Side-chain preferences of a nanobody modelled against a TonB C-terminal domain-containing protein

The starting design is a 124-residue nanobody that sits across a strand and a helix of its target, a TonB C-terminal domain-containing protein from Sphingomonadales. Nothing here has been assayed: all structures and effects on binding are computed predictions.

Target sequence: MRVLMVLLGLAGAAPATAATTWPEAASGALRAAQAMPRSAVVRHATCVARVRVAVDGNGLITRYDIVKPCAEPILTRSTDELFFKVGQLPPPPARRPASLEIEVRWPPKG

Starting nanobody: QVQLVESGGGLVQAGGSLRLSCAASGFTSDLYTMAWFRRAPGKEREFVAAISLDTRVTFYTDSVKGRFTISRDHAKNTVSLQMNSLRPEDTAVYYCAAFRGRSFSVEDDDYDYWGQGTRVTVSA

Folding the sequences together gives this model.
Amino acid sequence: MRVLMVLLGLAGAAPATAATTWPEAASGALRAAQAMPRSAVVRHATCVARVRVAVDGNGLITRYDIVKPCAEPILTRSTDELFFKVGQLPPPPARRPASLEIEVRWPPKG
Amino acid sequence: QVQLVESGGGLVQAGGSLRLSCAASGFTSDLYTMAWFRRAPGKEREFVAAISLDTRVTFYTDSVKGRFTISRDHAKNTVSLQMNSLRPEDTAVYYCAAFRGRSFSVEDDDYDYWGQGTRVTVSA
């Protein structure tokens, strides 16, 4: 009981980087740049697109793949425009090229 | 199979303009991205511009932004690169490239289909 309780407590207690991980920082930067197109608001259009994004050691976006696109064409366009607008994400850990798969939600959650 | 054919290269004086075209043929119905790359003498092939064929969102490398315009011609899966205010450092062989995913990449290794290239020479 004592060894198991200590190991479980240590394993679950405090991940040192949970609030500032690179995936969280990258997702936050994208969300901050999102803007709903007016026509999508009027139609109550929603989407969760899945996108794989690759960056270089400085965070410059070098590739993205829209793995699951939006059904609404205007939101598919907004997803492309988001990556063009952002251009560069926070630098990845150790300044090494990295990739992540993220959900791009339309409308963005605050 | 997809075949890409570039045209429009040539010799031009600095400050001049050229318009390149790339025509895609074969099984093209699910191409989503077409791009231009260039290779200057003694250098690696580098990304110039890309266009998403369905959304028409465009991407440019910084050195050509404001001078080059990529566009799509609806009639024949043709993509054009209008090159204005040309400089001697724009001298290169220009290549058209494509791949099928809803994707963007600056890396030439990510593109499946390539043209043979068209030479652009910009004299001082």
């Amino acid at each position: 009981m004592r060894v198991l309780m200590v190991l479980l407590g240590l394993a679950g207690a405090a991940p040192a980087t949970a609030a500032t991980t690179w995936p969280e920082a990258a997702s936050g930067a994208l969300r901050a740049a999102q803007a709903m197109p007016r026509s999508a608001v009027v139609r109550h259009a929603t989407c969760v697109a899945r996108v794989r994004v690759a960056v270089d050691g400085n965070g410059l976006i070098t590739r993205y793949d829209i793995v699951k696109p939006c059904a609404e064409p205007i939101l598919t366009r907004s997803t492309d425009e988001l990556f063009f607008k952002v251009g560069q994400l926070p630098p990845p850990p150790a300044r090494r090229p990295a990739s992540l798969e993220i959900e791009v939600r339309w409308p963005p959650k605050g | 199979q997809v075949q890409l054919v570039e045209s429009g290269g040539g010799l031009v004086q600095a400050g001049g303009s050229l318009r390149l075209s790339c025509a895609a043929s074969g099984f093209t119905s699910d191409l989503y991205t077409m791009a231009w790359f260039r290779r200057a003498p003694g250098k690696e092939r580098e990304f110039v511009a890309a266009i998403s064929l369905d959304t028409r969102v465009t991407f440019y490398t910084d050195s050509v932004k404001g001078r080059f315009t990529i566009s799509r011609d609806h009639a024949k899966n043709t993509v054009s690169l209008q090159m204005n205010s040309l400089r001697p450092e724009d001298t290169a062989v220009y290549y058209c490239a494509a791949f099928r995913g809803r994707s963007f990449s600056v890396e030439d290794d990510d593109y499946d289909y390539w043209g043979q290239g068209t030479r652009v020479t910009v004299s001082a």

Numbering runs sequentially along each chain and follows no antibody scheme. The binder's CDR3 lies along the strand, where Arg102, Phe104 and Val106 form main-chain hydrogen bonds with target Ile66, Tyr64 and Thr62, respectively, and binder Asp110 makes a salt bridge with target Arg63. CDR2 rests on the helical face running from target Thr76 to Phe84, which places binder Asp54 near the like charge of target Asp80. Each mutant is built on and compared with the parent sequence, meaning the best design so far, and every swap is in the binder.

The first mutant combines S52H and S103A. Ser52, in CDR2, grazes target Asp80, while Ser103, in CDR3, hydrogen-bonds to target Asp65. With these swaps, the binder is predicted to bind less avidly. No reliable pose emerges, and the two effects cannot be separated.

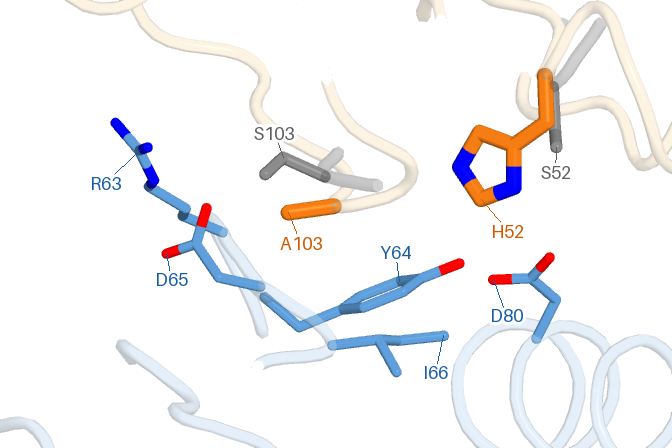
S103A and S52H overlaid on the parent's pose, with old side chains gray, new ones orange, and target residues, including Asp65 and Asp80, blue. These views use one predicted model apiece and draw its polar contacts as dashes; the discussion ignores those that don't recur across predictions.

F104I and D110I replace the ring that lies against target Tyr64 and the acid that pairs with target Arg63. This mutant's modelled grip is looser than before, and its placement is uncertain. Losing either the aromatic contact or the charge pair could be responsible.

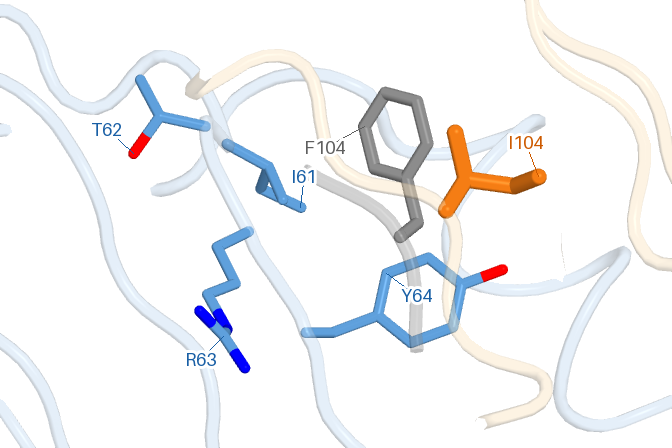
F104I overlaid on the parent's pose, beside target Ile61 through Tyr64.

S52H is next made alone, enlarging the small side chain at the edge of target Asp80. Predicted affinity is diminished relative to the parent sequence. There is no dependable pose to inspect, but histidine apparently fits poorly among these particular neighbours.

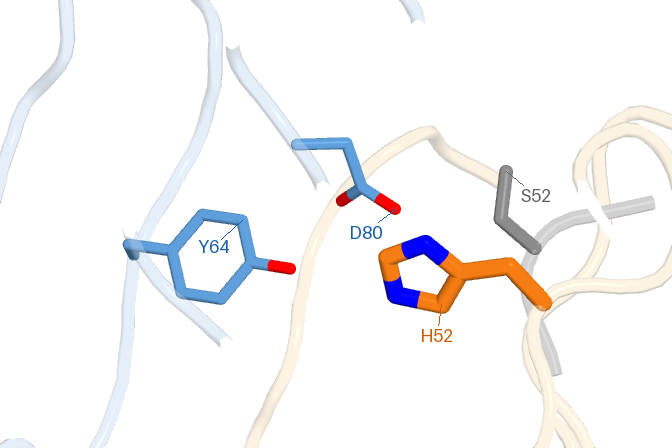
S52H near target Tyr64 and Asp80.

Another mutant joins S52H and S103A to R102Y, replacing an arginine that rests on target Ile66 and Pro69. The combination appears detrimental to modelled binding. Its contacts are unresolved, though the histidine, already unfavorable alone, may account for the loss.

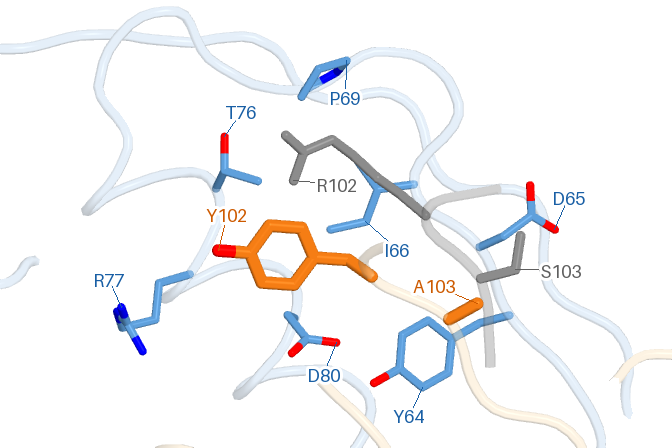
R102Y and S103A among target residues including Asp65, Ile66 and Pro69.

S52H is then paired with V57G, which removes a CDR2 side chain touching target Asp80 and Glu81. The pair weakens predicted binding and yields no trustworthy pose. Because the histidine is again present, this says little about glycine.

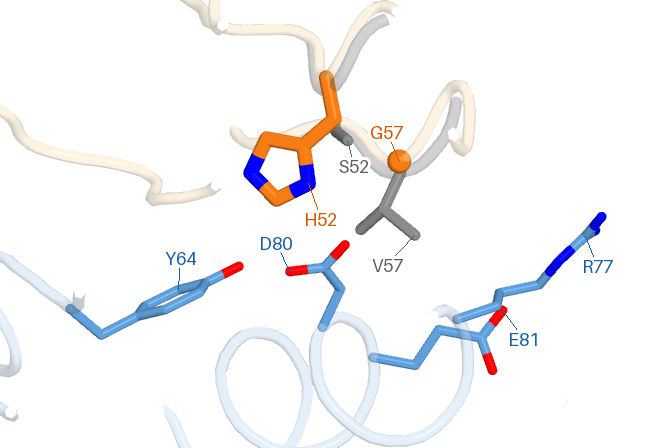
V57G and S52H overlaid on the parent's pose, near target Asp80 and Glu81.

F104K puts a flexible, charged side chain in place of the ring against target Tyr64. When it is introduced, the computed complex is weaker and has no settled geometry. This single swap suggests that the site prefers a nonpolar ring, even though lysine could in principle make the same main-chain bond.

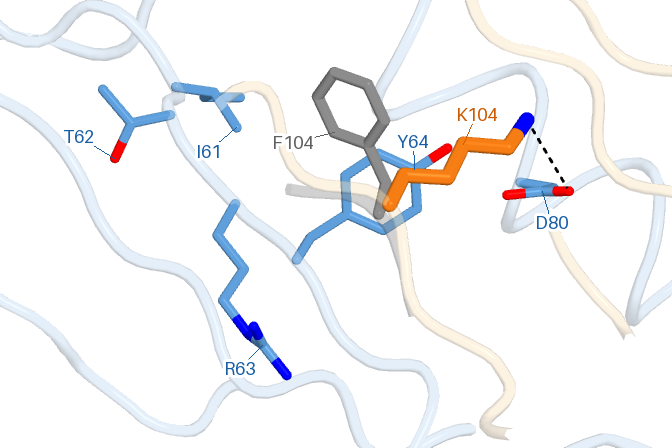
F104K beside target Ile61 through Tyr64 and Asp80.

R102Y by itself exchanges the arginine on target Ile66 and Pro69 for an aromatic residue. With this swap, the model suggests, the binder may well bind more avidly, and the mutant becomes the parent sequence. Tyr102 keeps the main-chain bond and packing with Ile66, and trades Pro69 for target Thr76, Arg77 and Asp80. Its broad ring probably helps by spanning strand and helix. CDR2 adjusts too: binder Asp54 meets target Arg77 and no longer sits close to Asp80, while binder Thr55 reaches target Glu81.

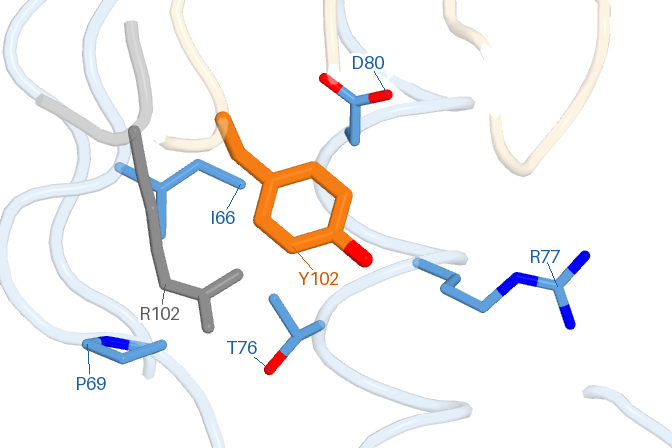
R102Y with target Ile66, Pro69, Thr76, Arg77 and Asp80.

V57G and S103A together remove the valine, now against target Glu81 and Phe84, and the hydroxyl that bonds to target Asp65. The mutant's predicted grip is much looser than before. No clear pose is found; giving up contacts on helix and strand at once may be too costly in this background.

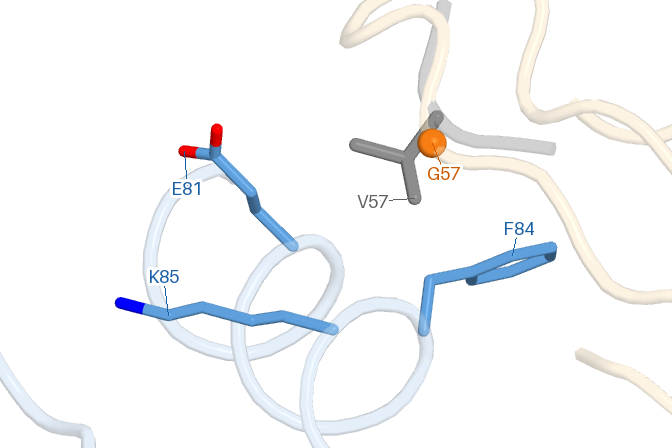
V57G near target Glu81, Phe84 and Lys85.

The next mutant carries T58I, F99Q and V106Y. Binder Thr58 and Phe99 only brush target Phe84 and Arg63, respectively, whereas Val106 lies against target Thr62 and pairs with its backbone. Computed affinity is greatly diminished, and the binder cannot be placed reliably. A bulky tyrosine might disturb the strand pairing, but the other swaps could equally contribute.

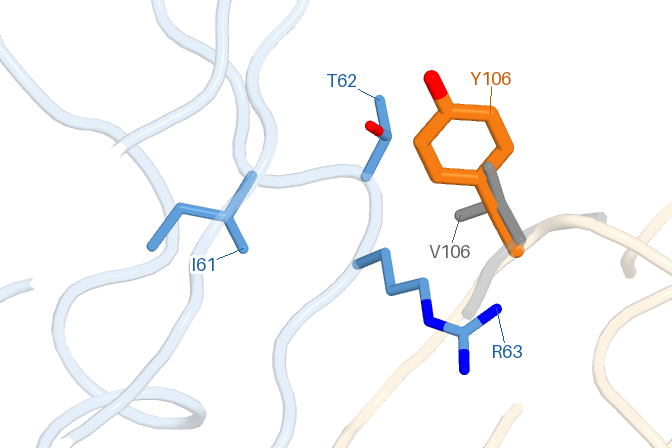
V106Y overlaid on the parent's pose, beside target Ile61, Thr62 and Arg63.

V57G returns with E107T, removing the valine from target Glu81 and Phe84 along with a CDR3 acid that has no steady partner on the target. The pair appears beneficial to predicted binding, and both swaps are carried forward. Gly57 only skims Phe84 and Thr107 makes no lasting contact, but binder Phe59, Ser103 and Phe104 gain packing with target Gly87, Asp65 and Ile61, respectively, as Phe104 leaves target Phe84. The interface seems to resettle, although the contacts do not reveal which swap is responsible.

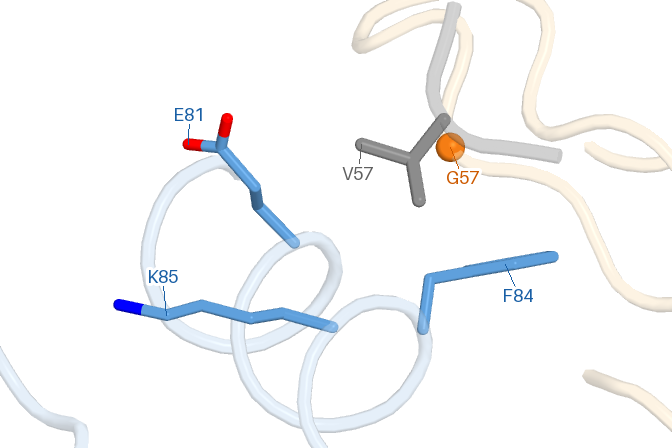
V57G with target Glu81, Phe84 and Lys85.

Y102W and S105N enlarge the ring lying on target Ile66, Thr76 and Asp80 and alter the serine against target Arg63. Together they sharply weaken modelled binding, leaving no credible pose. Tryptophan may be too large for the space between strand and helix, though its effect is not isolated.

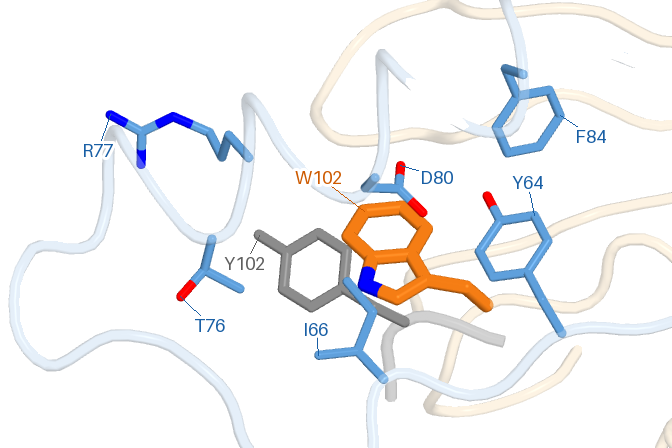
Y102W overlaid on the parent's pose, among target residues including Ile66, Thr76 and Asp80.

F99L and S103A change the phenylalanine at the fringe of target Arg63 and the serine bonded to target Asp65. When they are introduced, the predicted complex is tighter, and both join the parent sequence. Ala103 still touches Asp65 without the hydrogen bond, and Leu99 has no persistent contact. Binder Thr55 regains a hydrogen bond to target Asp80, while binder Phe104 and Asp110 lose packing with Arg63, the salt bridge surviving. Gly57 and Ala103, unfavorable as a pair earlier, now coexist, so their effect seems to depend on the surrounding sequence.

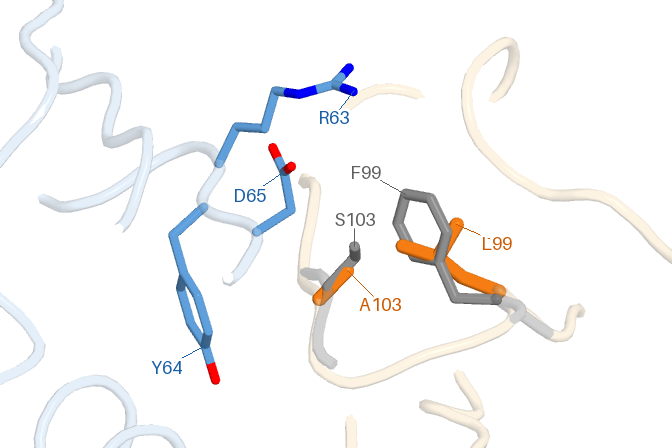
S103A and F99L beside target Arg63, Tyr64 and Asp65.

T33N, R56G and F104M involve all three binder loops. Thr33 grazes target Phe84, Arg56 has no regular contact, and Phe104 covers target Ile61, Thr62 and Tyr64. With these swaps, the binder is expected to bind less avidly. Asn33 and Met104 both reach Phe84, but along the strand methionine holds only Tyr64. Binder Thr55 also loses its bond to target Asp80, and binder Phe59 leaves target Gly87. Thinner coverage of the strand is one plausible cause.

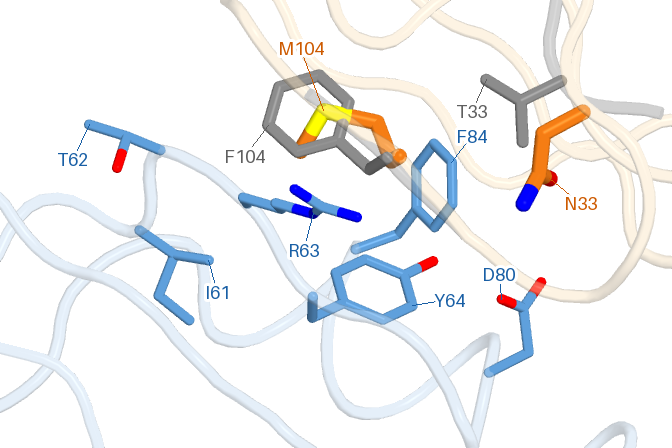
F104M and T33N with target residues including Ile61, Tyr64 and Phe84.

S52F and T55A replace two CDR2 hydroxyl residues that both now hydrogen-bond to target Asp80; the serine also touches target Phe84, and the threonine target Arg77. This mutant's computed grip is far looser, with no well-defined pose. Neither new side chain can donate a hydrogen bond, which probably leaves the carboxylate poorly satisfied.

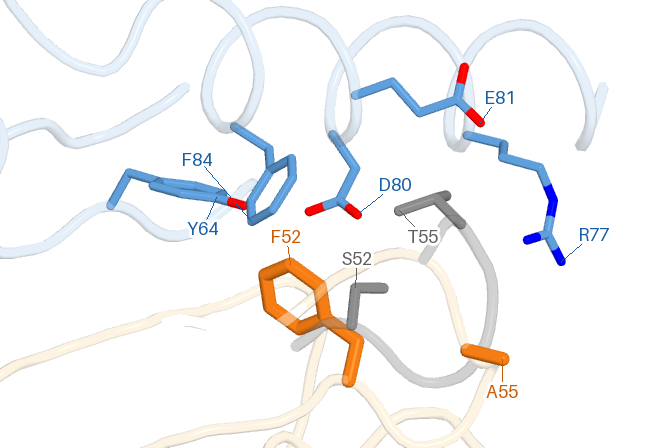
S52F and T55A near target Arg77, Asp80 and Phe84.

G57A and D110G add a methyl group beside target Phe84 and remove the acid paired with target Arg63. Predicted affinity falls far below that of the parent sequence. Binder Ala57 and Phe104 gain packing with Phe84, but Gly110 holds nothing, and the binder loses its Thr55 bond to target Asp80 and contacts with target Gly87 and Ile61. The missing salt bridge is a likely cause, consistent with the D110I mutant, though neither isolates it.

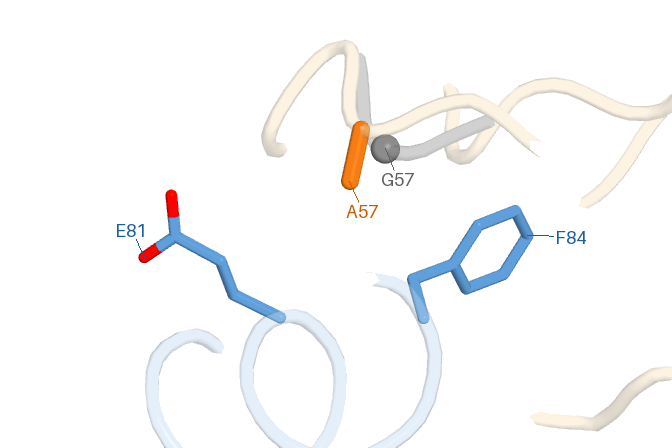
G57A beside target Glu81 and Phe84.

T33I, S52H and D54S all face the helix. Binder Thr33 brushes target Phe84, Ser52 touches that ring and bonds to target Asp80, and Asp54 leans on target Arg77. The trio appears beneficial to computed binding and is kept. Ile33 and His52 both lie against Phe84, as does binder Phe104, and the histidine both contacts and hydrogen-bonds to Asp80. Ser54 just reaches target Glu81, while binder Thr55 releases Arg77 and Asp80, and binder Phe59 leaves target Gly87. Enclosing Phe84 while keeping a partner for Asp80 plausibly explains the gain. Since S52H alone is unfavorable in the starting design, its fit here presumably depends on the accompanying or intervening swaps.

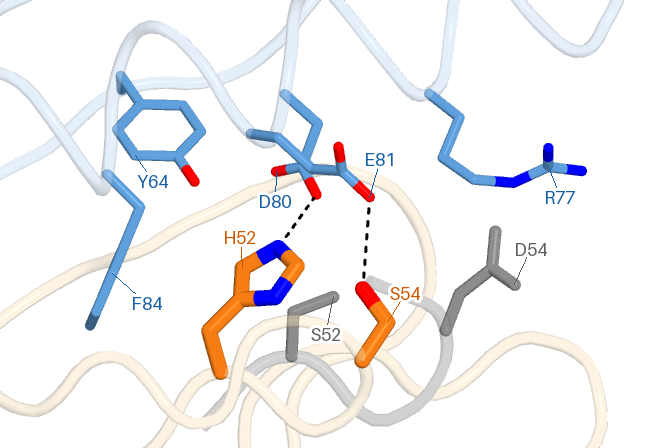
S52H and D54S with target Tyr64, Arg77, Asp80, Glu81 and Phe84.

I51V, G57L and F104L alter an isoleucine with no stable target contact, the glycine skimming target Phe84, and the ring on target Thr62, Tyr64 and Phe84. They greatly weaken predicted binding, and the pose is undetermined. Leucine may crowd the helix at position 57 or substitute poorly for a flat ring at 104.

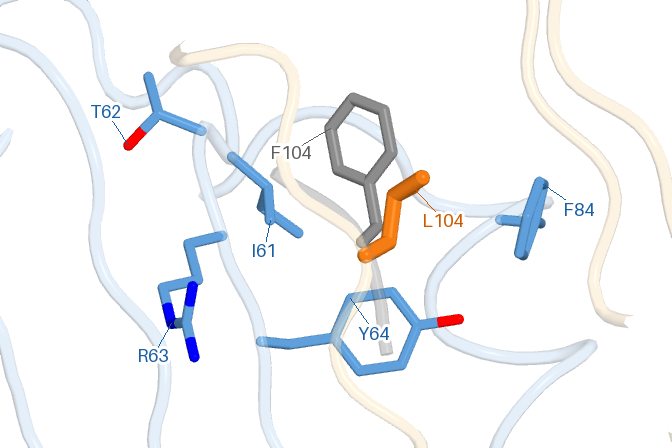
F104L near target Thr62, Tyr64 and Phe84.

D30S and F104M change a CDR1 acid that has no consistent target contact and, again, the ring on target Thr62, Tyr64 and Phe84. When they are introduced, the modelled complex is much weaker and lacks a reliable arrangement. Given where the two residues sit, loss of the ring is the likelier explanation.

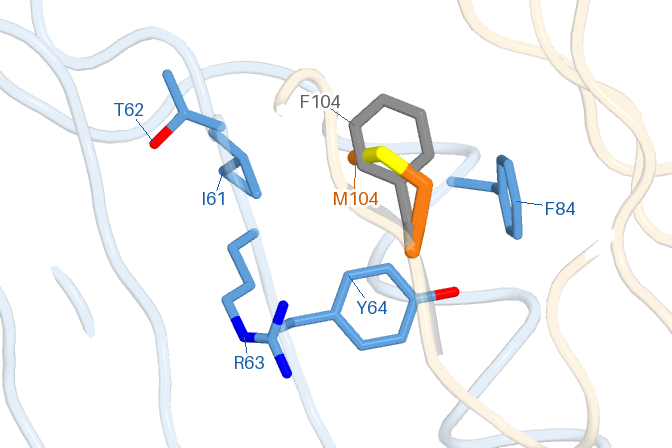
F104M near target Thr62, Tyr64 and Phe84.

H52L puts a purely nonpolar side chain in place of the histidine that bonds to target Asp80 and lies on target Phe84. With this swap, the binder is predicted to bind far less avidly. No convincing pose remains, but leucine is similar in bulk, which points to the lost hydrogen bond or ring shape as the cause.

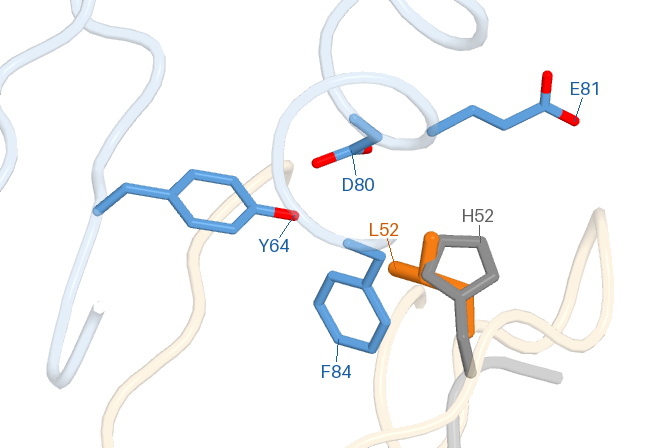
H52L with target Tyr64, Asp80, Glu81 and Phe84.

The best design overall carries T33I, S52H, D54S, V57G, F99L, R102Y, S103A and E107T. Its predicted binding is far better than that of the starting design, and its interface is modelled with confidence.

Final sequence: QVQLVESGGGLVQAGGSLRLSCAASGFTSDLYIMAWFRRAPGKEREFVAAIHLSTRGTFYTDSVKGRFTISRDHAKNTVSLQMNSLRPEDTAVYYCAALRGYAFSVTDDDYDYWGQGTRVTVSA

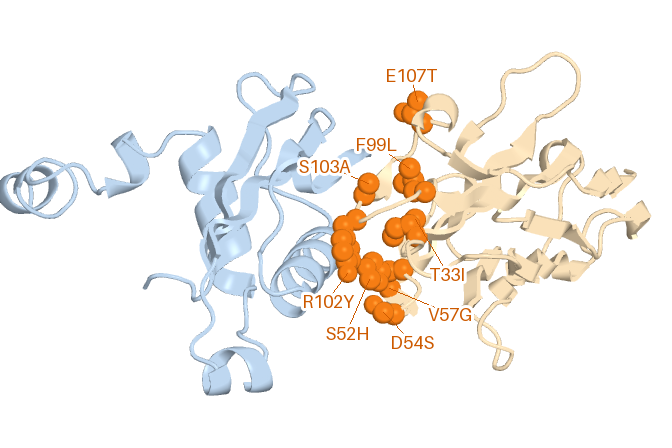
The whole final complex, with the target pale blue, the binder pale orange, and side chains that differ from the start as orange spheres.

The predictions favor a binder that pairs its CDR3 backbone with the target strand at Thr62, Tyr64 and Ile66 while reaching across to the helix with aromatic side chains. Tyrosine at binder position 102 is the only gain traced to a single swap, and every mutant that replaces Phe104 fares worse. Along the strand, the favored design has a compact Val106 on target Thr62, a small Ala103 on target Asp65, and Ser105 and the acidic Asp110 at target Arg63. On the helix, it supplies nonpolar contact for target Phe84 through Ile33 and a hydrogen-bond partner for target Asp80 through His52, with Thr55 on target Glu81. Nearby, binder Phe59 rests on the target's loop residue Leu60.

The predictions argue against purely nonpolar residues at binder position 52, non-aromatic ones at 104 and, on the weaker evidence of combined swaps, losing the acid at 110 or adding bulk at 57, 102 or 106. His52, Gly57 and Ala103 each occur in both better and worse mutants, so they are favored only in a suitable sequence context.